Researcher: The target is the molybdopterin synthase sulfur carrier subunit from the Bacteroidota/Chlorobiota group: MMVTVRLPGSLRSFAGNKSECSMDGATVDEVLQNLTKQYAGLRFQLYAESGELRRFVNIFVNKDDIRGLHAGHTNVRTGDVISIIPSIAGG

The starting antibody Fv, numbered sequentially along each chain, is: VH: QVQLLESGAELARPGASVKLSCKASGYTFTDYYMQWVRQRPGQGLEWIGAIDPEDGDTRYSQKFKGKATLTADTSSSTASMQLSSLASEDSAVYYCARAATPDFYWGQGTSVTVSS VL: DIQMTQSPSSLSASLGGKVTITCKANQDIDEEVAWYQHKPGKGPRLLIYYADFLQSGISSRFSGSGSGRDYSFSISNLEPEDAATYYCLQWYSSVPTFGGGTKLEIK

Here is the predicted structure of the unmutated complex.
Amino acid sequence: MMVTVRLPGSLRSFAGNKSECSMDGATVDEVLQNLTKQYAGLRFQLYAESGELRRFVNIFVNKDDIRGLHAGHTNVRTGDVISIIPSIAGG
Amino acid sequence: QVQLLESGAELARPGASVKLSCKASGYTFTDYYMQWVRQRPGQGLEWIGAIDPEDGDTRYSQKFKGKATLTADTSSSTASMQLSSLASEDSAVYYCARAATPDFYWGQGTSVTVSS
Amino acid sequence: DIQMTQSPSSLSASLGGKVTITCKANQDIDEEVAWYQHKPGKGPRLLIYYADFLQSGISSRFSGSGSGRDYSFSISNLEPEDAATYYCLQWYSSVPTFGGGTKLEIK
Repeated sequence: MMVTVRLPGSLRSFAGNKSECSMDGATVDEVLQNLTKQYAGLRFQLYAESGELRRFVNIFVNKDDIRGLHAGHTNVRTGDVISIIPSIAGG
Repeated sequence: QVQLLESGAELARPGASVKLSCKASGYTFTDYYMQWVRQRPGQGLEWIGAIDPEDGDTRYSQKFKGKATLTADTSSSTASMQLSSLASEDSAVYYCARAATPDFYWGQGTSVTVSS
Repeated sequence: DIQMTQSPSSLSASLGGKVTITCKANQDIDEEVAWYQHKPGKGPRLLIYYADFLQSGISSRFSGSGSGRDYSFSISNLEPEDAATYYCLQWYSSVPTFGGGTKLEIK
């Protein structure tokens, strides 16, 4: 599945100053793994040393918070938009 | 239940320093940024800064660089803000807040009064 | 730091009516704006973020829109409980900044 990942302003310097990235994957986890494989600096911003997504990083598929869906196992379809939203601006 | 308990009211003279504290309970302290916001009498909200309790990383608004210093003590689940070189315009209510959606939790506020 | 110019600073409206509040940033902030409700004696309450995402548990009477530098926030079917001060906050940069606030009175 080819989806768009929207990056907040605070993270863009870790992704070549892009505001959006096209990324392949079938689930949110797979998309984020592919994204951080391409941009290693994003991994340290999105994931704790434990390998889990930082709790203050919110992920939306379109306008739906994935915590109300299947979290990282949430399926994505071509044309979906994943938005990365830091908990409180200041991330 | 999540609770942020702020330290008591402060009365200070111009040029002094004060240290405000914010004790967190009901959640894992290191999992969330702690932010600080102030409101001067009759004014709007001003964002001061935030600290990541896990690694001590801080952010400050330009206005508060050199004025505010944020720290966190994970052993006591307490975030602190030191305000230095106090002036009358620093008289305000200061809030700590745990930054999370949908669970925004704010402390009750700490009044700081700076008078000669 | 990014400056947010919020208007109006105060406004008075009737029950059942609609109000619109605006914030203008001094640079593009790519929809990274949130809207808060603040009542005396309570902490601010998040209503809208990412310009038009409604926070969970918040009434659909609240809405947001905008892009670039120009953002709007609206409350429809005003209720007495909507009397409060409302703030925009940008979080595009790692240093967020509030707009000046809008005090809403219900008459």

Modeller: All structures and outcomes here are computed, and none has been tested experimentally.

Researcher: The first design changes heavy Y to H at position 32, A to M at 99 and P to S at 102, plus light P to V at 96. What happens?

Modeller: Heavy A99 has a backbone hydrogen bond to target S87. Heavy Y32 only grazes target R55 and F56, as heavy P102 does R67 and light P96 does A89. Predicted affinity increases, making this the baseline. Heavy M99 rests against target I88 and light V96 brushes it, while heavy H32 and S102 touch little. Covering that hydrophobic side chain may help, though no substitution is isolated.

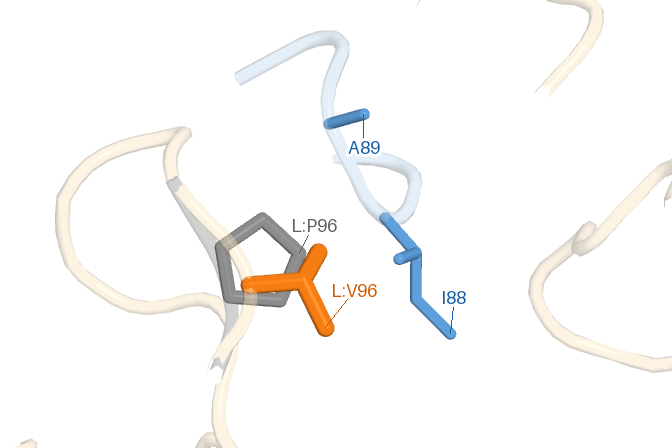
Light P to V at 96 near target I88 and A89, with the old side chain gray, the new orange and target residues blue. Each close-up shows one of several predicted models, with close polar atoms joined by dashes; the text counts only contacts that most of the models share.

Researcher: What about heavy S to Q at 102 with light F to L at 53?

Modeller: Heavy S102, in CDR-H3, skims target D65; light F53, in CDR-L2, lies against target F60, K63 and I85. The predicted effect is negative. No reliable pose emerges, so losing the aromatic ring is only a possible cause.

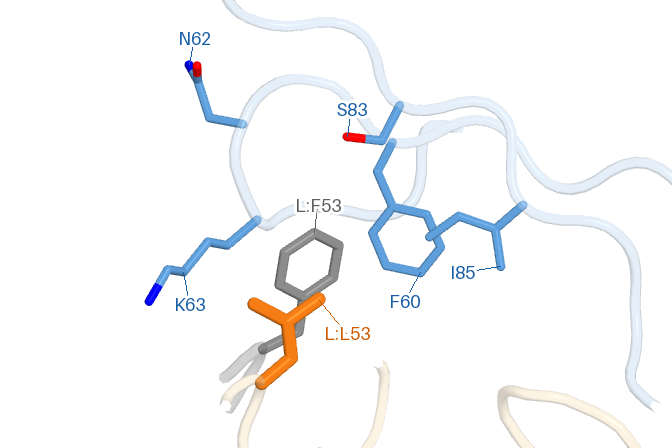
Light F to L at 53, with target F60, K63 and I85.

Researcher: And light E to F at 31 with light S to F at 94?

Modeller: E31, in CDR-L1, forms a salt bridge with target R6, and S94, in CDR-L3, hardly reaches target A89. This design is expected to be a stronger binder and becomes the baseline. F31 lies along R6, which now pairs with light D30, and F94 covers target S10, G90 and G91. Flat rings suit arginine and exposed glycine backbone, so either could contribute.

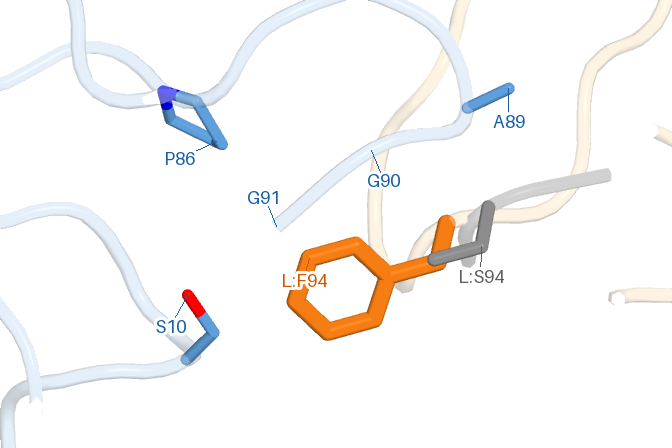
Light S to F at 94, with target S10, G90 and G91.

Researcher: Suppose light 31 then goes from F to G?

Modeller: That removes the ring resting on target R6, and predicted affinity is lower. Glycine makes no lasting contact, suggesting the ring is useful, although added loop flexibility could also matter.

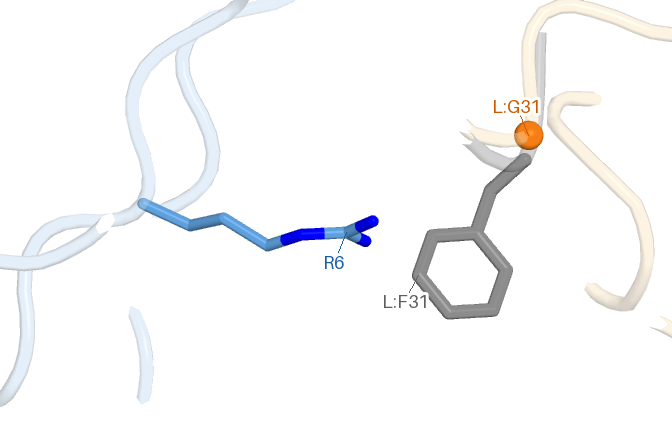
Light F to G at 31, beside target R6.

Researcher: How about heavy F to L at 104 and light F to K at 53?

Modeller: Heavy F104 touches target I88, and light F53 meets target F60, K63 and I85. Predicted affinity decreases sharply, with no trustworthy pose. Lysine would bring positive charge near K63 and a hydrophobic patch, but the heavy substitution may share responsibility.

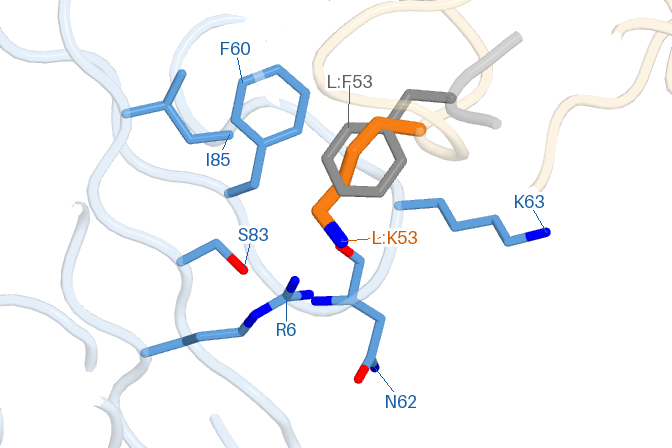
Light F to K at 53, near target F60, K63 and I85.

Researcher: What follows from light W to Y at 91 and light F to E at 94?

Modeller: W91 hydrogen-bonds to the backbone of target P86 and leans on I88; F94 covers target S10, G90 and G91. The predicted effect is strongly negative, and the pose is uncertain. Tyrosine probably cannot reproduce the geometry of tryptophan's bond, and glutamate offers no flat face.

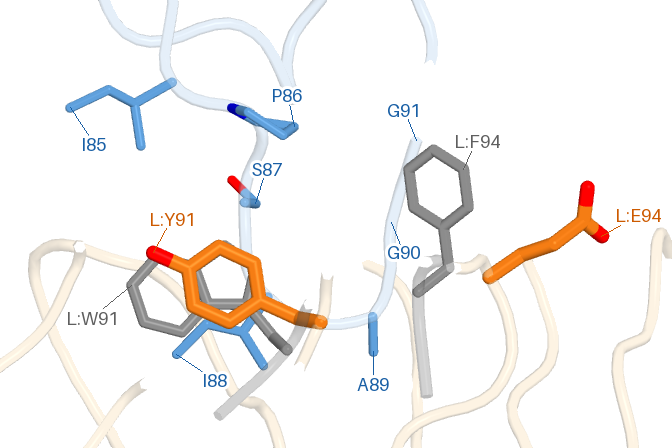
Light W to Y at 91 and F to E at 94, along target I85 through G91.

Researcher: In the heavy chain, what about Y to E at 33 and D to N at 52?

Modeller: Y33, in CDR-H1, contacts target F56 and G90. D52, in CDR-H2, touches F56 and forms a salt bridge with target R55. A much weaker binder is expected. E33 reaches target A89 instead, N52 holds no stable contact, and heavy E54 also loses R55, though heavy D31 picks it up. Both lost charge pairing and lost cover on F56 could matter.

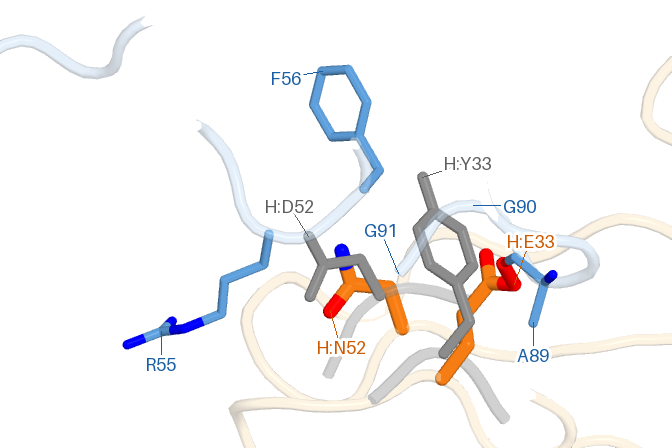
Heavy Y to E at 33 and D to N at 52, near target R55 and F56.

Researcher: What if light W to Y at 91 comes with light F to R at 94?

Modeller: These again replace the rings on target P86 and I88 and on S10, G90 and G91. Predicted affinity is far lower, without a dependable pose. Either charge at 94 fares poorly alongside Y91, so charge sign seems not to be the explanation.

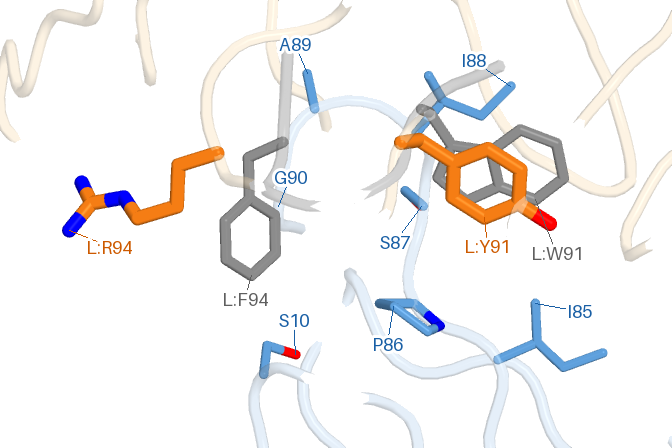
Light W to Y at 91 and F to R at 94, near target P86, I88 and G90.

Researcher: And heavy M to L at 99 alone?

Modeller: M99 sits against target I88. Predicted affinity is essentially unchanged, so the baseline stays. Leucine keeps that contact, suggesting either hydrophobic side chain serves, although a few contacts elsewhere drop away.

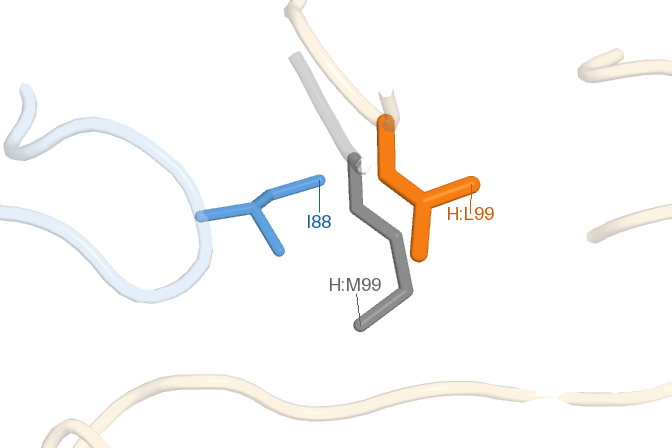
Heavy M to L at 99, beside target I88.

Researcher: Take heavy H to Y at 32, M to A at 99 and S to P at 102, with light V to A at 96.

Modeller: Heavy M99 contacts target I88, light V96 grazes I88 and A89, heavy H32 skims target R55 and F56, and heavy S102 has no regular partner. Predicted affinity decreases. Neither alanine reaches I88, and heavy Q35 loses its hydrogen bond to that residue's backbone. This largely reverses the first design and again suggests that surrounding I88 helps.

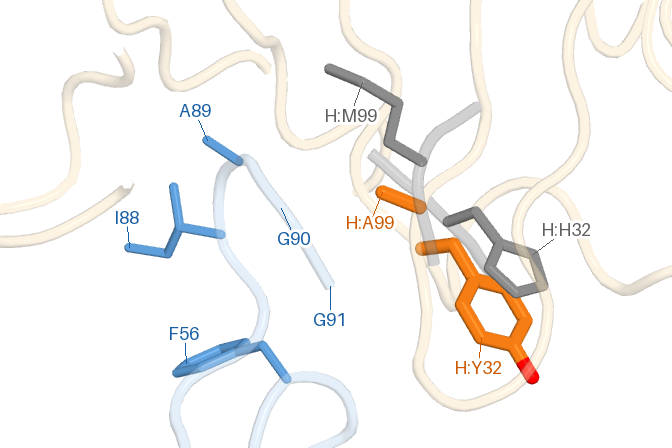
Heavy M to A at 99 and H to Y at 32, with target F56 and I88.

Researcher: How does light W to Y at 91 fare with light F to G at 94?

Modeller: The original rings hold target P86 and I88, and S10, G90 and G91, respectively. This is expected to be a far weaker binder, with no settled pose. All these pairings both introduce Y91 and remove F94, so the two costs cannot be separated.

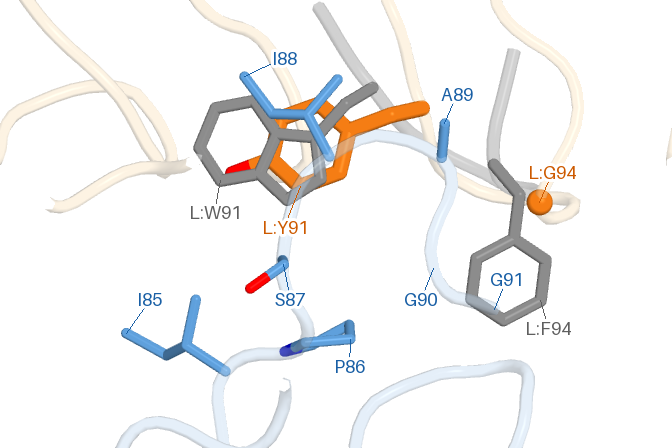
Light W to Y at 91 and F to G at 94, along target I85 through G91.

Researcher: What about heavy Y to F at 33 and light F to W at 53?

Modeller: Heavy Y33 meets target F56 and G90, and light F53 meets F60, K63 and I85. The predicted effect is negative. W53 keeps those partners, but neighbouring light D52 loses its salt bridge to K63. Heavy F33 keeps only G90, and heavy D52 also leaves F56. Either disturbance might be responsible.

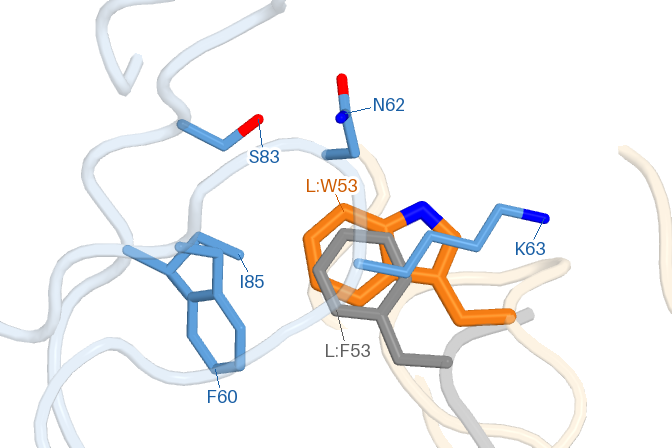
Light F to W at 53, with target F60, K63 and I85.

Researcher: And heavy Y to L at 33 with heavy T to V at 101?

Modeller: Y33 contacts target F56 and G90, while T101, in CDR-H3, only brushes target N58 and D65. Predicted affinity is higher, giving a new baseline. L33 touches F56 and A89, and V101 nestles against target N58, F60 and I85. Trading a hydroxyl for a methyl plausibly suits that largely hydrophobic patch, but leucine may contribute too.

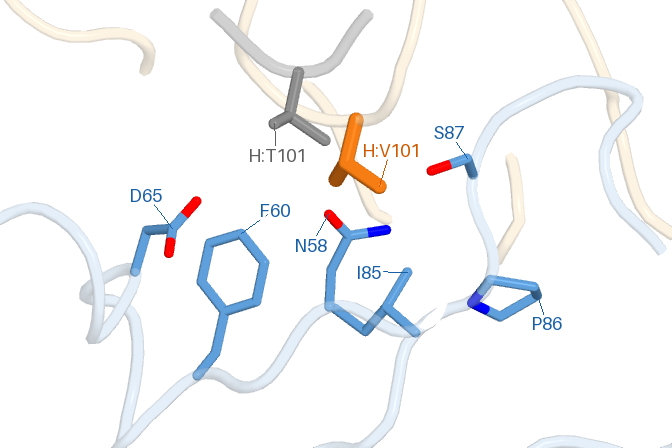
Heavy T to V at 101, with target N58, F60 and I85.

Researcher: What does light E to L at 32 do?

Modeller: E32, in CDR-L1, rests on target P86 and no longer has its starting salt bridge to R12. The predicted effect is positive, and the substitution joins the baseline. L32 keeps the P86 contact, and light V96 closes on target I88. Leucine likely matches the nonpolar proline better than an unpaired charge does.

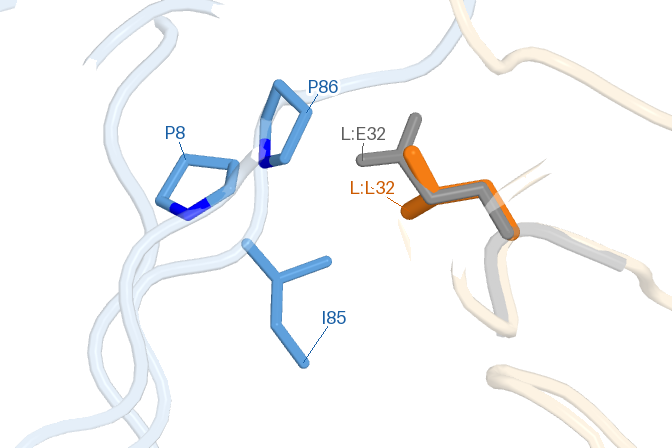
Light E to L at 32, near target P8, I85 and P86.

Researcher: And heavy L to D at 33?

Modeller: L33 lies against target F56 and A89. Predicted affinity drops steeply. Aspartate only grazes target R55, A89 and G90; heavy D52 loses F56, and heavy Q35 loses its bond to target I88. As with glutamate earlier, an acid seems ill suited here, despite the nearby arginine.

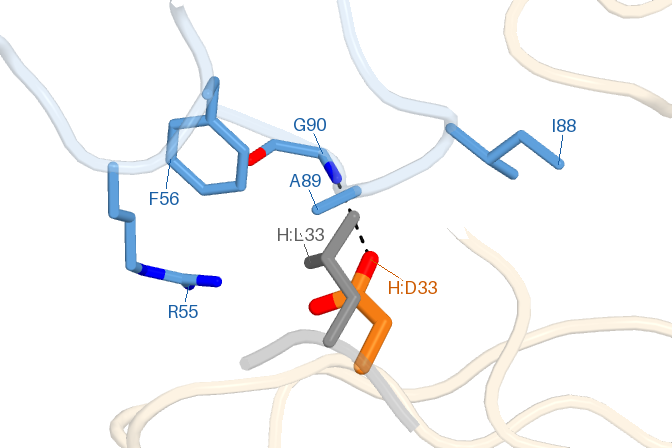
Heavy L to D at 33, with target R55, F56 and A89.

Researcher: Which design is best overall?

Modeller: The one carrying heavy H32, L33, M99, V101 and S102 with light F31, L32, F94 and V96. It has a confidently modelled interface and is expected to be a much stronger binder than the start: VH: QVQLLESGAELARPGASVKLSCKASGYTFTDHLMQWVRQRPGQGLEWIGAIDPEDGDTRYSQKFKGKATLTADTSSSTASMQLSSLASEDSAVYYCARMAVSDFYWGQGTSVTVSS VL: DIQMTQSPSSLSASLGGKVTITCKANQDIDFLVAWYQHKPGKGPRLLIYYADFLQSGISSRFSGSGSGRDYSFSISNLEPEDAATYYCLQWYSFVVTFGGGTKLEIK

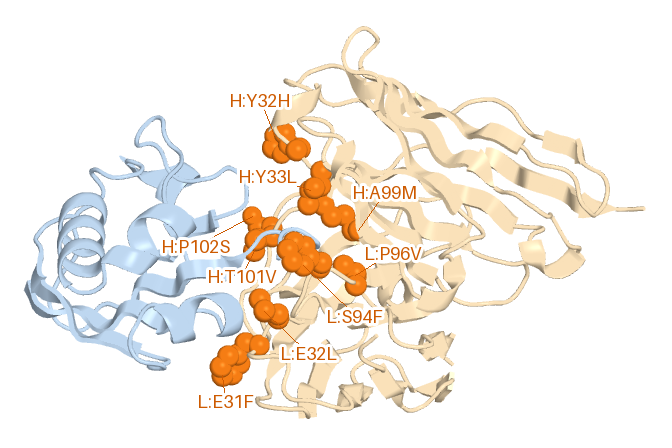
The final complex, target pale blue and binder pale orange, with side chains that differ from the start as orange spheres.

Researcher: What does this target want from a binder?

Modeller: The predictions favor enclosing its tail, P86 through G91, with nonpolar side chains: leucine at light 32, tryptophan at light 91, phenylalanine at light 94, valine at light 96, and methionine or leucine at heavy 99. Heavy Q35, R59 and A100 and light W91 hydrogen-bond to the tail's backbone.

They also favor heavy L33 on target F56, heavy V101 and light F53 around target F60, and light F31 on target R6. Acids belong where they pair: heavy D52 and E54 with target R55, light D30 with R12, and light D52 with K63.

Avoid acids at heavy 33 and glycine at light 31. Replacing light F53, or light W91 and F94 together, also lowers predicted affinity, though that evidence comes only from combined substitutions.